Designing a Minibinder for Excinuclease ABC Subunit C

A protein surface rich in lysine poses an awkward problem for a binding partner. Each lysine offers a charged tip and a hydrocarbon stem, but it is flexible and already well solvated, so a binder must repay the cost of displacing water. The site studied here, on excinuclease ABC subunit C from Bacteroidota, mixed such lysines with glutamates, small polar groups and aromatic rings across a largely helical surface.

Target sequence: MKFYFYILFSKNLDTYYLGHTGETLEERLRKHNSNHKGFTAKAKDWKIAYFETFPSKSQAYQREVEVKKIKSRKYIETLISSYR

Starting sequence of the 65-residue helical minibinder: NKEEIFEIEKEKIEKYIEENGKPSEEEVIDILADMKDEYEDYDEEIINEVFIKLYDLVIEKIKNQ

Structure prediction before any mutation:
């Protein structure tokens, strides 16, 4: 079973969204772009900018927390630039 | 109210730890992730702040055992 830490980007909002999921990234992205509540409802142009794969939910969530605690857009952009 | 959510969820996880002895960090992180999932319709910024704070508090508690 695969779990993901992921970063979405919205050009319209010029901002990032961070999360984790046990769903496929494609399905999770679809839900964010159709959501009418919460943070991601502010835009419909969310795209996957970055992800990492983990064998467990706890590992994916731990990674999400680690990145969120840095509170740095520059760090997020560094992660994205390292993505193939 | 983020302060109310924090205290409610803190009480839940602390009770779990008390009742189950010293759970592993992995076990507690998994529980925290499940607890956060219950708030999928809430303001993400507020919920992120609450659960990052809760994460740090609980992990520190387990490490200080």
């Amino acid at each position: 079973m695969k779990f993901y830490f992921y970063i979405l980007f919205s050009k319209n909002l010029d901002t990032y969204y961070l999360g984790h999921t046990g769903e496929t990234l494609e399905e999770r992205l679809r839900k964010h772009n159709s959501n009418h509540k919460g943070f991601t409802a502010k835009a419909k142009d969310w795209k996957i900018a970055y992800f990492e794969t983990f064998p467990s939910k706890s590992q994916a969530y731990q990674r999400e927390v680690e990145v969120k605690k840095i509170k740095s857009r520059k760090y997020i952009e560094t992660l994205i630039s390292s993505y193939r | 109210n983020k302060e109310e959510i924090f205290e409610i969820e803190k009480e839940k996880i602390e009770k779990y730890i008390e009742e189950n002895g010293k759970p592993s960090e992995e076990e507690v992180i998994d529980i925290l992730a499940d607890m956060k999932d219950e708030y999928e319709d809430y303001d993400e910024e507020i919920i992120n702040e609450v659960f990052i704070k809760l994460y740090d508090l609980v992990i520190e508690k387990i490490k200080n055992q």

All structures and effects on binding were computed, and none was tested by experiment. Every mutation was made in the binder, and each mutant was built on and compared with the running best, initially the starting design.

1. With asparagine in place of Glu26, tyrosine in place of Asp30 and valine in place of Tyr55, the binder was predicted to bind far worse. In helix 2, Glu26 and Asp30 had only grazed the target around Ser58, while Tyr55 in helix 3 had rested against target Val65. The mutant could not be placed reliably, so no single mutation could be blamed, and none was kept.

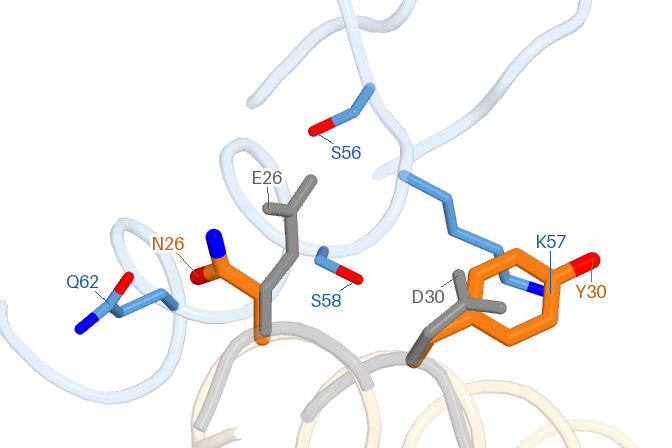
Tyrosine in place of Asp30 and asparagine in place of Glu26 near target Ser56, Lys57 and Ser58, with old side chains gray, new ones orange and target residues blue. Throughout, dashed lines are the polar contacts of just the one model drawn; the description keeps to bonds found in a majority of the models.

2. For tyrosine in place of Lys22, isoleucine in place of Asn48, threonine in place of Ile52 and asparagine in place of Asp56, the computed change in binding was a large decrease. Lys22 lay in a loop without lasting contact, but the other three had engaged target Lys68 and Lys69 from helix 3, through hydrogen bonding, packing and a salt bridge. Disturbing that hold may explain why no dependable binding mode emerged.

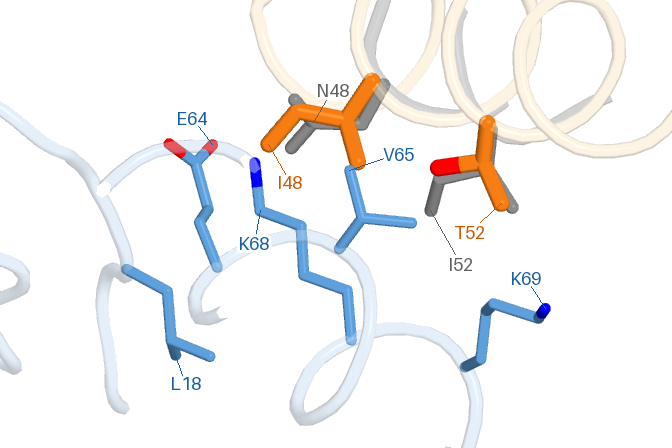
Threonine in place of Ile52 and isoleucine in place of Asn48, overlaid on the earlier pose beside target Lys68 and Lys69.

3. Isoleucine in place of Phe51 read as a large loss in predicted affinity. This helix 3 phenylalanine had merely brushed target Tyr61, which hardly explained why the mutant lacked a well-defined complex. The ring may instead have supported the binder's own helical packing.

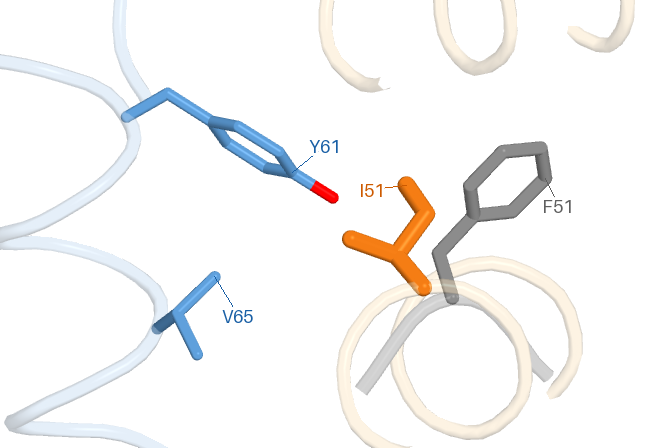
Isoleucine in place of Phe51, overlaid on the earlier pose beside target Tyr61 and Val65.

4. The binder with serine in place of Glu44 was comparable to the running best in modelled binding. The helix 3 glutamate had hydrogen-bonded to target Tyr17 and lain against both that ring and target Phe39. Serine retained only the Phe39 contact, suggesting that the interaction with Tyr17 contributed little. The starting design remained the running best.

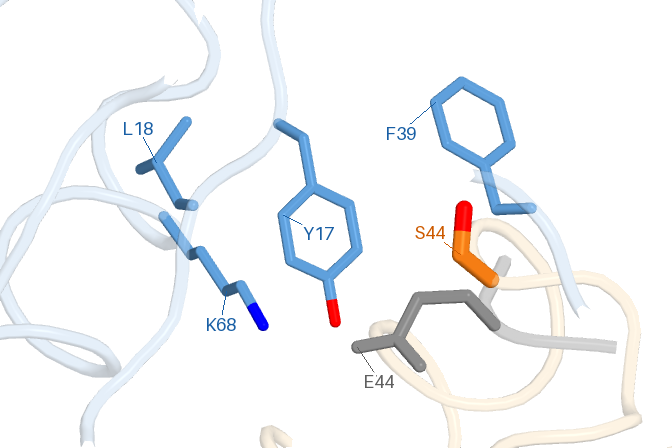
Serine in place of Glu44, with target Tyr17, Phe39 and Lys68.

5. The binder with leucine in place of Asp30 was predicted to outbind the running best. Where aspartate had scarcely reached target Lys57 and Ser58, leucine settled against Lys57, and binder Glu44 gained a salt bridge to target Lys68. Covering the lysine's hydrocarbon stem was perhaps more useful here than another negative charge. This mutant became the running best.

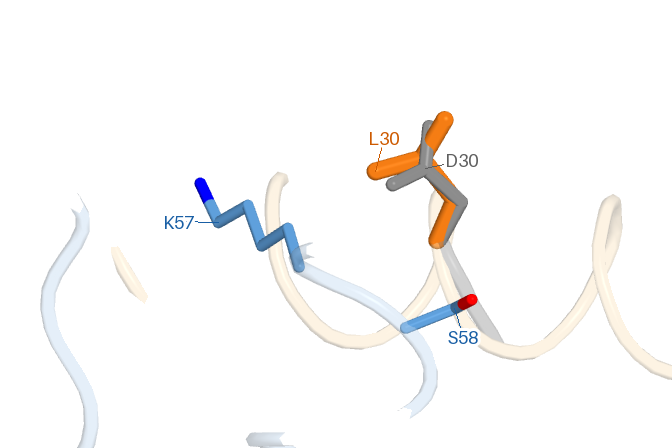
Leucine in place of Asp30, with target Lys57 and Ser58.

6. With serine in place of Ala33, the binder was expected to bind worse. The helix 2 alanine had nestled against target Lys57 and Tyr61. Serine kept those contacts and added hydrogen bonds to target His20 and Lys57, while binder Ile29 gained contact with Tyr61. However, binder Glu44 lost its salt bridge to target Lys68, and binder Tyr55 its hydrogen bond to target Gln62. The new bonds may not have repaid these losses and the cost of desolvating a hydroxyl.

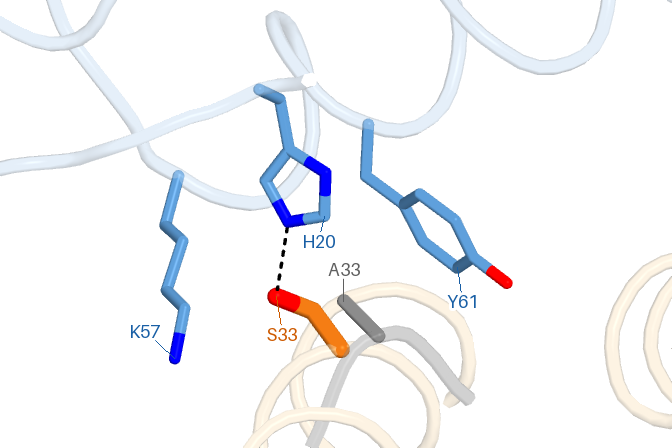
Serine in place of Ala33, with target His20, Lys57 and Tyr61.

7. Glutamine in place of Glu26, leucine in place of Ile29 and isoleucine in place of Leu32 amounted to a large loss in computed affinity. Of these helix 2 residues, Ile29 had pressed against target Ser58 and Gln62, while the others made only glancing contact. Although each exchange was conservative, together they left no credible docked structure from which to separate their effects.

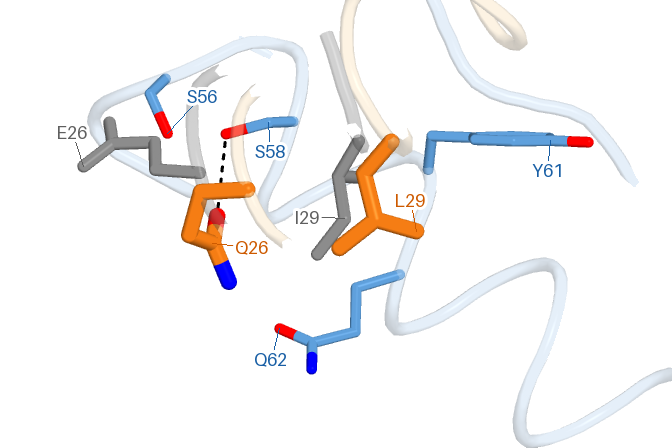
Leucine in place of Ile29 and glutamine in place of Glu26, with target Ser56, Ser58 and Gln62.

8. The binder with threonine in place of Ile29 was predicted to be weaker than the running best. Threonine still met target Ser58 but no longer packed against Gln62, and binder Ala33 lost its contact with target Lys57. Both side chains are beta-branched, so isoleucine's greater size and nonpolar character probably made the difference.

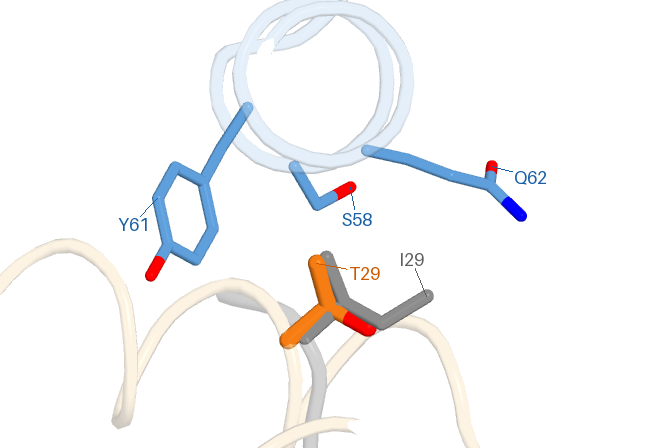
Threonine in place of Ile29, with target Ser58, Tyr61 and Gln62.

9. The binder with leucine in place of Phe51 fell far short of the running best in modelled binding. As with isoleucine, a faint contact with target Tyr61 gave way to an uncertain placement of the whole binder. Neither aliphatic replacement served, which suggested a structural need for the ring's bulk or flat shape.

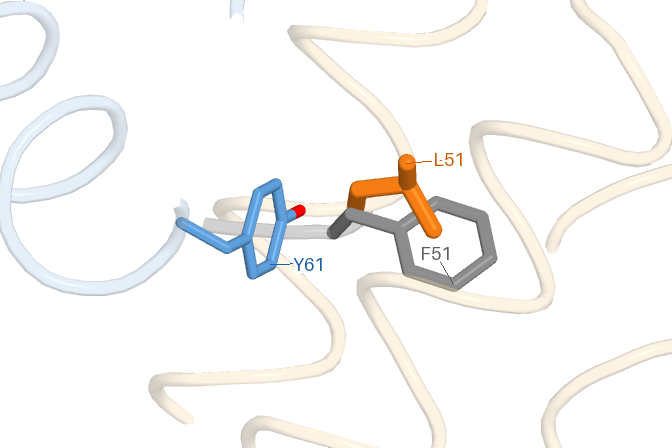
Leucine in place of Phe51, with target Tyr61.

10. With glycine in place of Asp41, the binder was predicted to bind about the same. The loop aspartate had leaned on target Lys37, whereas glycine only skimmed target Lys37 and Gly38. That side-chain contact appeared dispensable, but the mutation offered no advantage and was not retained.

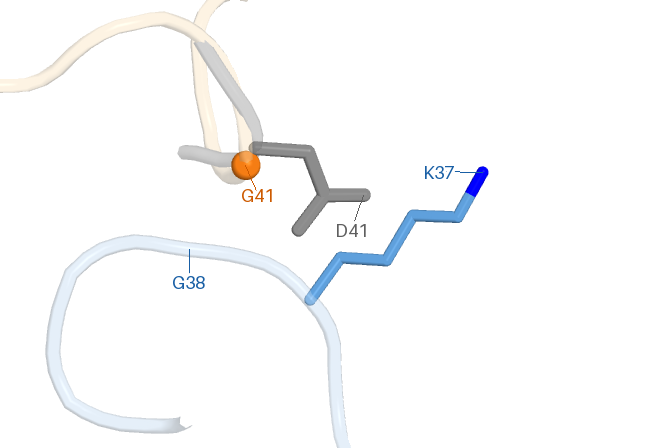
Glycine in place of Asp41, with target Lys37 and Gly38.

11. For asparagine in place of Glu26, glutamine in place of Leu30, isoleucine in place of Glu44 and tyrosine in place of Asn48, the predicted change in binding was a steep decrease. Leu30 had covered target Lys57, while Glu44 and Asn48 had given target Lys68 its polar partners. Losses at both lysines were plausible, but no trustworthy complex was available to confirm them.

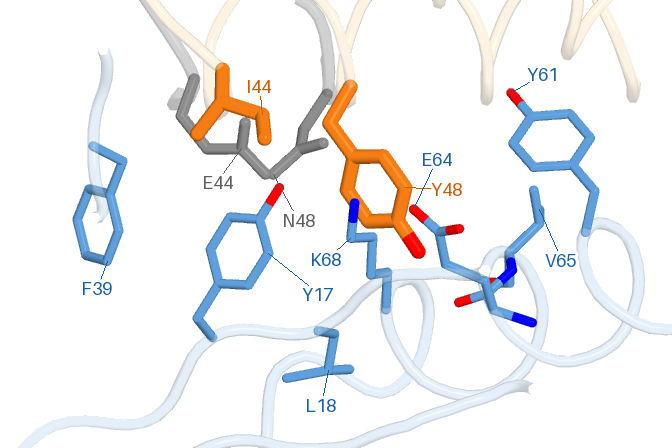
Tyrosine in place of Asn48 and isoleucine in place of Glu44, overlaid on the earlier pose beside target Tyr17, Phe39 and Lys68.

12. Valine in place of Ile29, methionine in place of Lys36, isoleucine in place of Asn48 and glutamate in place of Asp56 read as a large loss in expected affinity. Methionine could not reproduce the salt bridge from Lys36 in helix 2 to target Glu64, nor isoleucine the side-chain hydrogen bond to target Lys68. The mutant's position was unresolved, however, and any of the four mutations could have contributed.

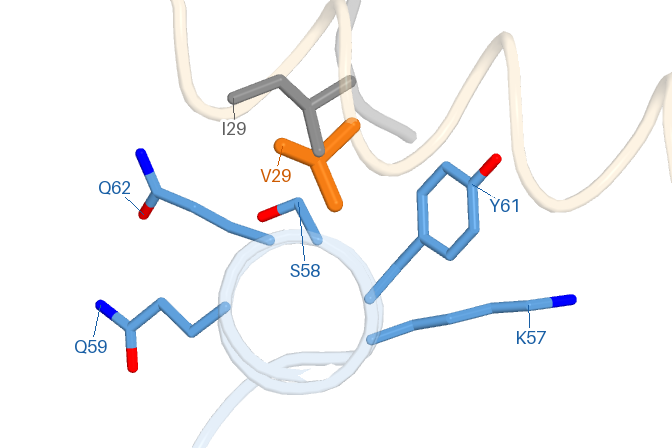
Valine in place of Ile29, overlaid on the earlier pose beside target Ser58, Tyr61 and Gln62.

13. The binder with asparagine in place of Glu26 was computed to be far weaker than the running best. Glutamate had only lightly touched target Ser56 and Ser58, and asparagine actually gained a hydrogen bond to Ser58, so the contacts did not explain the result. Glutamate's charge or length may have mattered, and this mutation may also have burdened mutants 1 and 11.

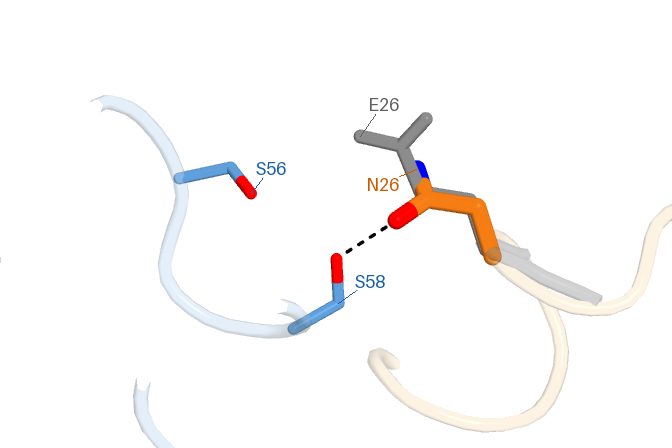
Asparagine in place of Glu26, with target Ser56 and Ser58.

14. The binder with valine in place of Lys36, tyrosine in place of Asp41 and lysine in place of Asp56 was predicted to underperform the running best by a wide margin. Lys36 and Asp56 had formed salt bridges with target Glu64 and Lys69, respectively, and Asp41 had touched target Lys37. Reversing the charge opposite Lys69 was one plausible cause, but the mutations came together and yielded no reliable complex.

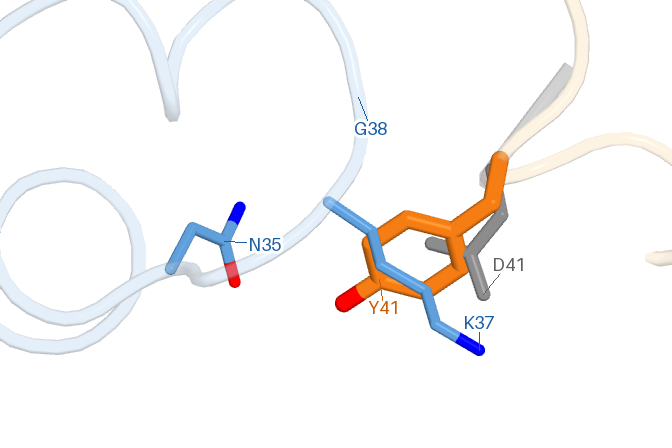
Tyrosine in place of Asp41, overlaid on the earlier pose beside target Asn35, Lys37 and Gly38.

15. With histidine in place of Lys36, aspartate in place of Asn48 and lysine in place of Ile59, the binder was predicted to bind better. Histidine gave up the salt bridge to target Glu64, but kept the packing against target Tyr61 and added a hydrogen bond to it. Target Lys68 lost a like-charged neighbour in Lys36 and gained a salt bridge from Asp48, while Lys59 in helix 3 just reached target Gln62. Binder Glu26, Asp37 and Tyr55 also gained hydrogen bonds to target Ser56, His20 and Glu66, respectively. Better charge matching around Lys68 may have helped, although no mutation was isolated. All three were carried forward.

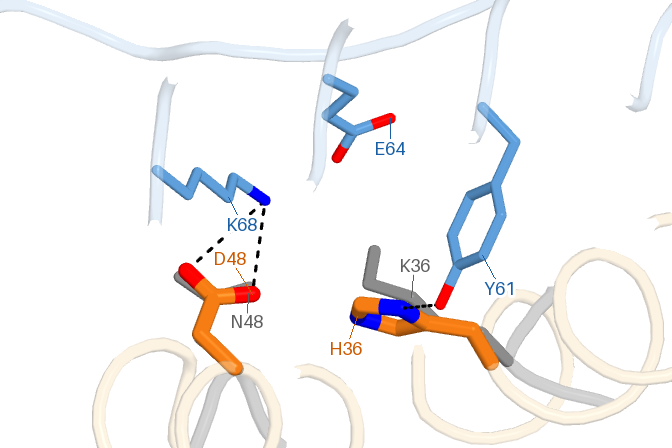
Histidine in place of Lys36 and aspartate in place of Asn48, with target Tyr61, Glu64 and Lys68.

16. For histidine in place of Ile29, methionine in place of Asp34 and leucine in place of Tyr55, the modelled change in binding was a large decrease. Histidine preserved the contacts of Ile29, but methionine forfeited a salt bridge from helix 2 to target Lys57. Leucine retained target Val65 while losing tyrosine's packing and hydrogen bonds with target Gln62 and Glu66. Elsewhere, binder Glu44 regained target Tyr17, and binder Asp48 approached the like-charged target Glu64. The lost polar contacts offered a likely, though unproven, explanation.

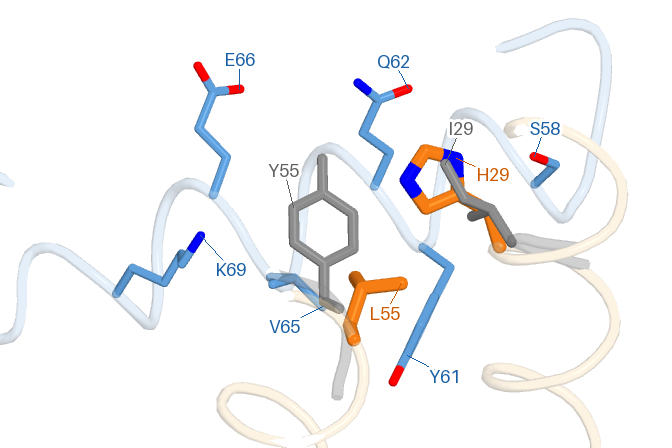
Leucine in place of Tyr55 and histidine in place of Ile29, with target Ser58, Gln62, Val65 and Glu66.

17. Threonine in place of Ser24 made no real difference to predicted affinity. Neither side chain at this loop position kept contact with the target, and the running best was unchanged.

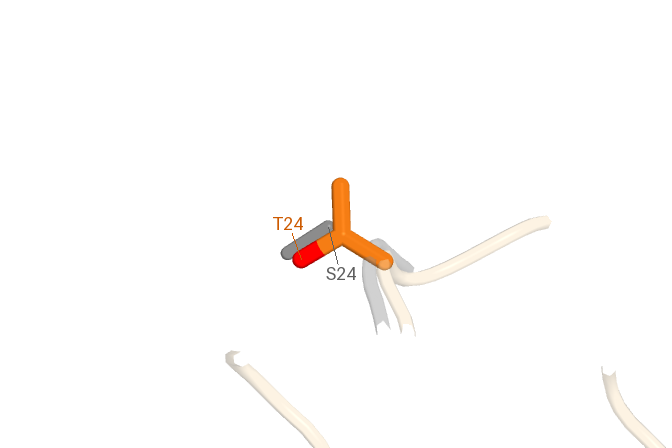
Threonine in place of Ser24, with no target residue near enough to be drawn.

18. The binder with proline in place of Gly21, alanine in place of Pro23, serine in place of Glu44 and alanine in place of Val58 was predicted to be stronger than the running best. Of these positions only 44 engaged the target, and serine kept target Phe39 while surrendering the salt bridge to Lys68. Binder Asp41 gained a hydrogen bond between its backbone and that of target Gly38, although binder Asp48 neared target Glu64 and binder Tyr55 stopped packing against target Glu66. Since Ser44 alone had been neutral in an earlier background, the loop changes at 21 and 23 or the smaller helix 3 residue at 58 may have helped indirectly. All four mutations were kept.

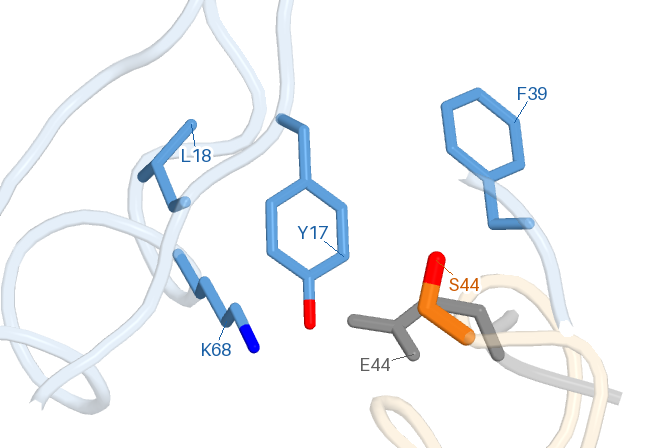
Serine in place of Glu44, with target Tyr17, Phe39 and Lys68.

19. The binder with phenylalanine in place of Tyr42 matched the running best in computed binding. Either ring at this loop position lay at the fringe of target Gly38 and Phe39, so the hydroxyl seemed unimportant. Binder Tyr55 recovered its packing against target Glu66 without evident benefit, and the mutation was not adopted.

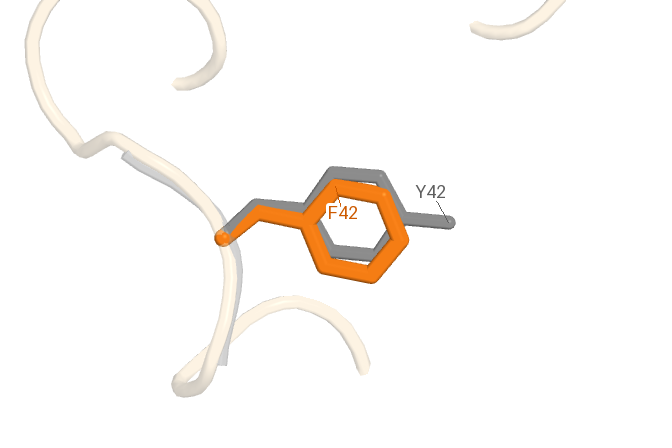
Phenylalanine in place of Tyr42, with no target residue near enough to be drawn.

Mutant 18 was the best design overall and was predicted to bind far better than the starting design. It carried Pro21, Ala23, Leu30, His36, Ser44, Asp48, Ala58 and Lys59.

Final sequence: NKEEIFEIEKEKIEKYIEENPKASEEEVILILADMHDEYEDYDSEIIDEVFIKLYDLAKEKIKNQ

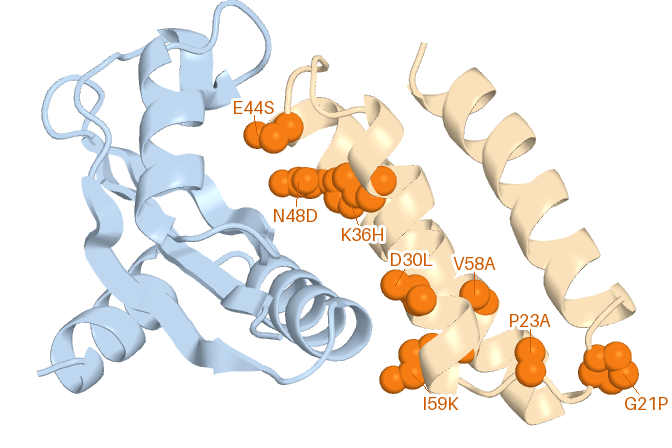
The whole final complex, with the target pale blue, the binder pale orange and side chains that differ from the start as orange spheres.

The predictions favored a binder that met both parts of the target's lysines, with carboxylates for the tips and nonpolar groups for the stems. On helix 2, Asp34 and Asp37 paired with target Lys57 while Leu30 and the small Ala33 lay against it. Ile29 supplied nonpolar bulk beside target Ser58 and Gln62, His36 engaged target Tyr61, and Glu26 hydrogen-bonded to target Ser56 and Ser58. On helix 3, Asp48 and Asp56 paired with target Lys68 and Lys69, Ile52 rested against both, and Tyr55 offered a ring and a hydroxyl to the patch formed by target Gln62, Val65 and Glu66.

Binder positions 24, 41, 42 and 44 tolerated the replacements tried. The predictions disfavored small polar residues at 29 and 33, asparagine at 26, and leucine or isoleucine in place of Phe51, despite how little that ring touched the target. Combinations that removed Tyr55 or Asp56, or put a bulky hydrophobic residue at 48, also fared poorly, though those effects were never isolated. For this target, the models favored matched charge and close packing, and an added hydrogen bond was no guarantee of improvement.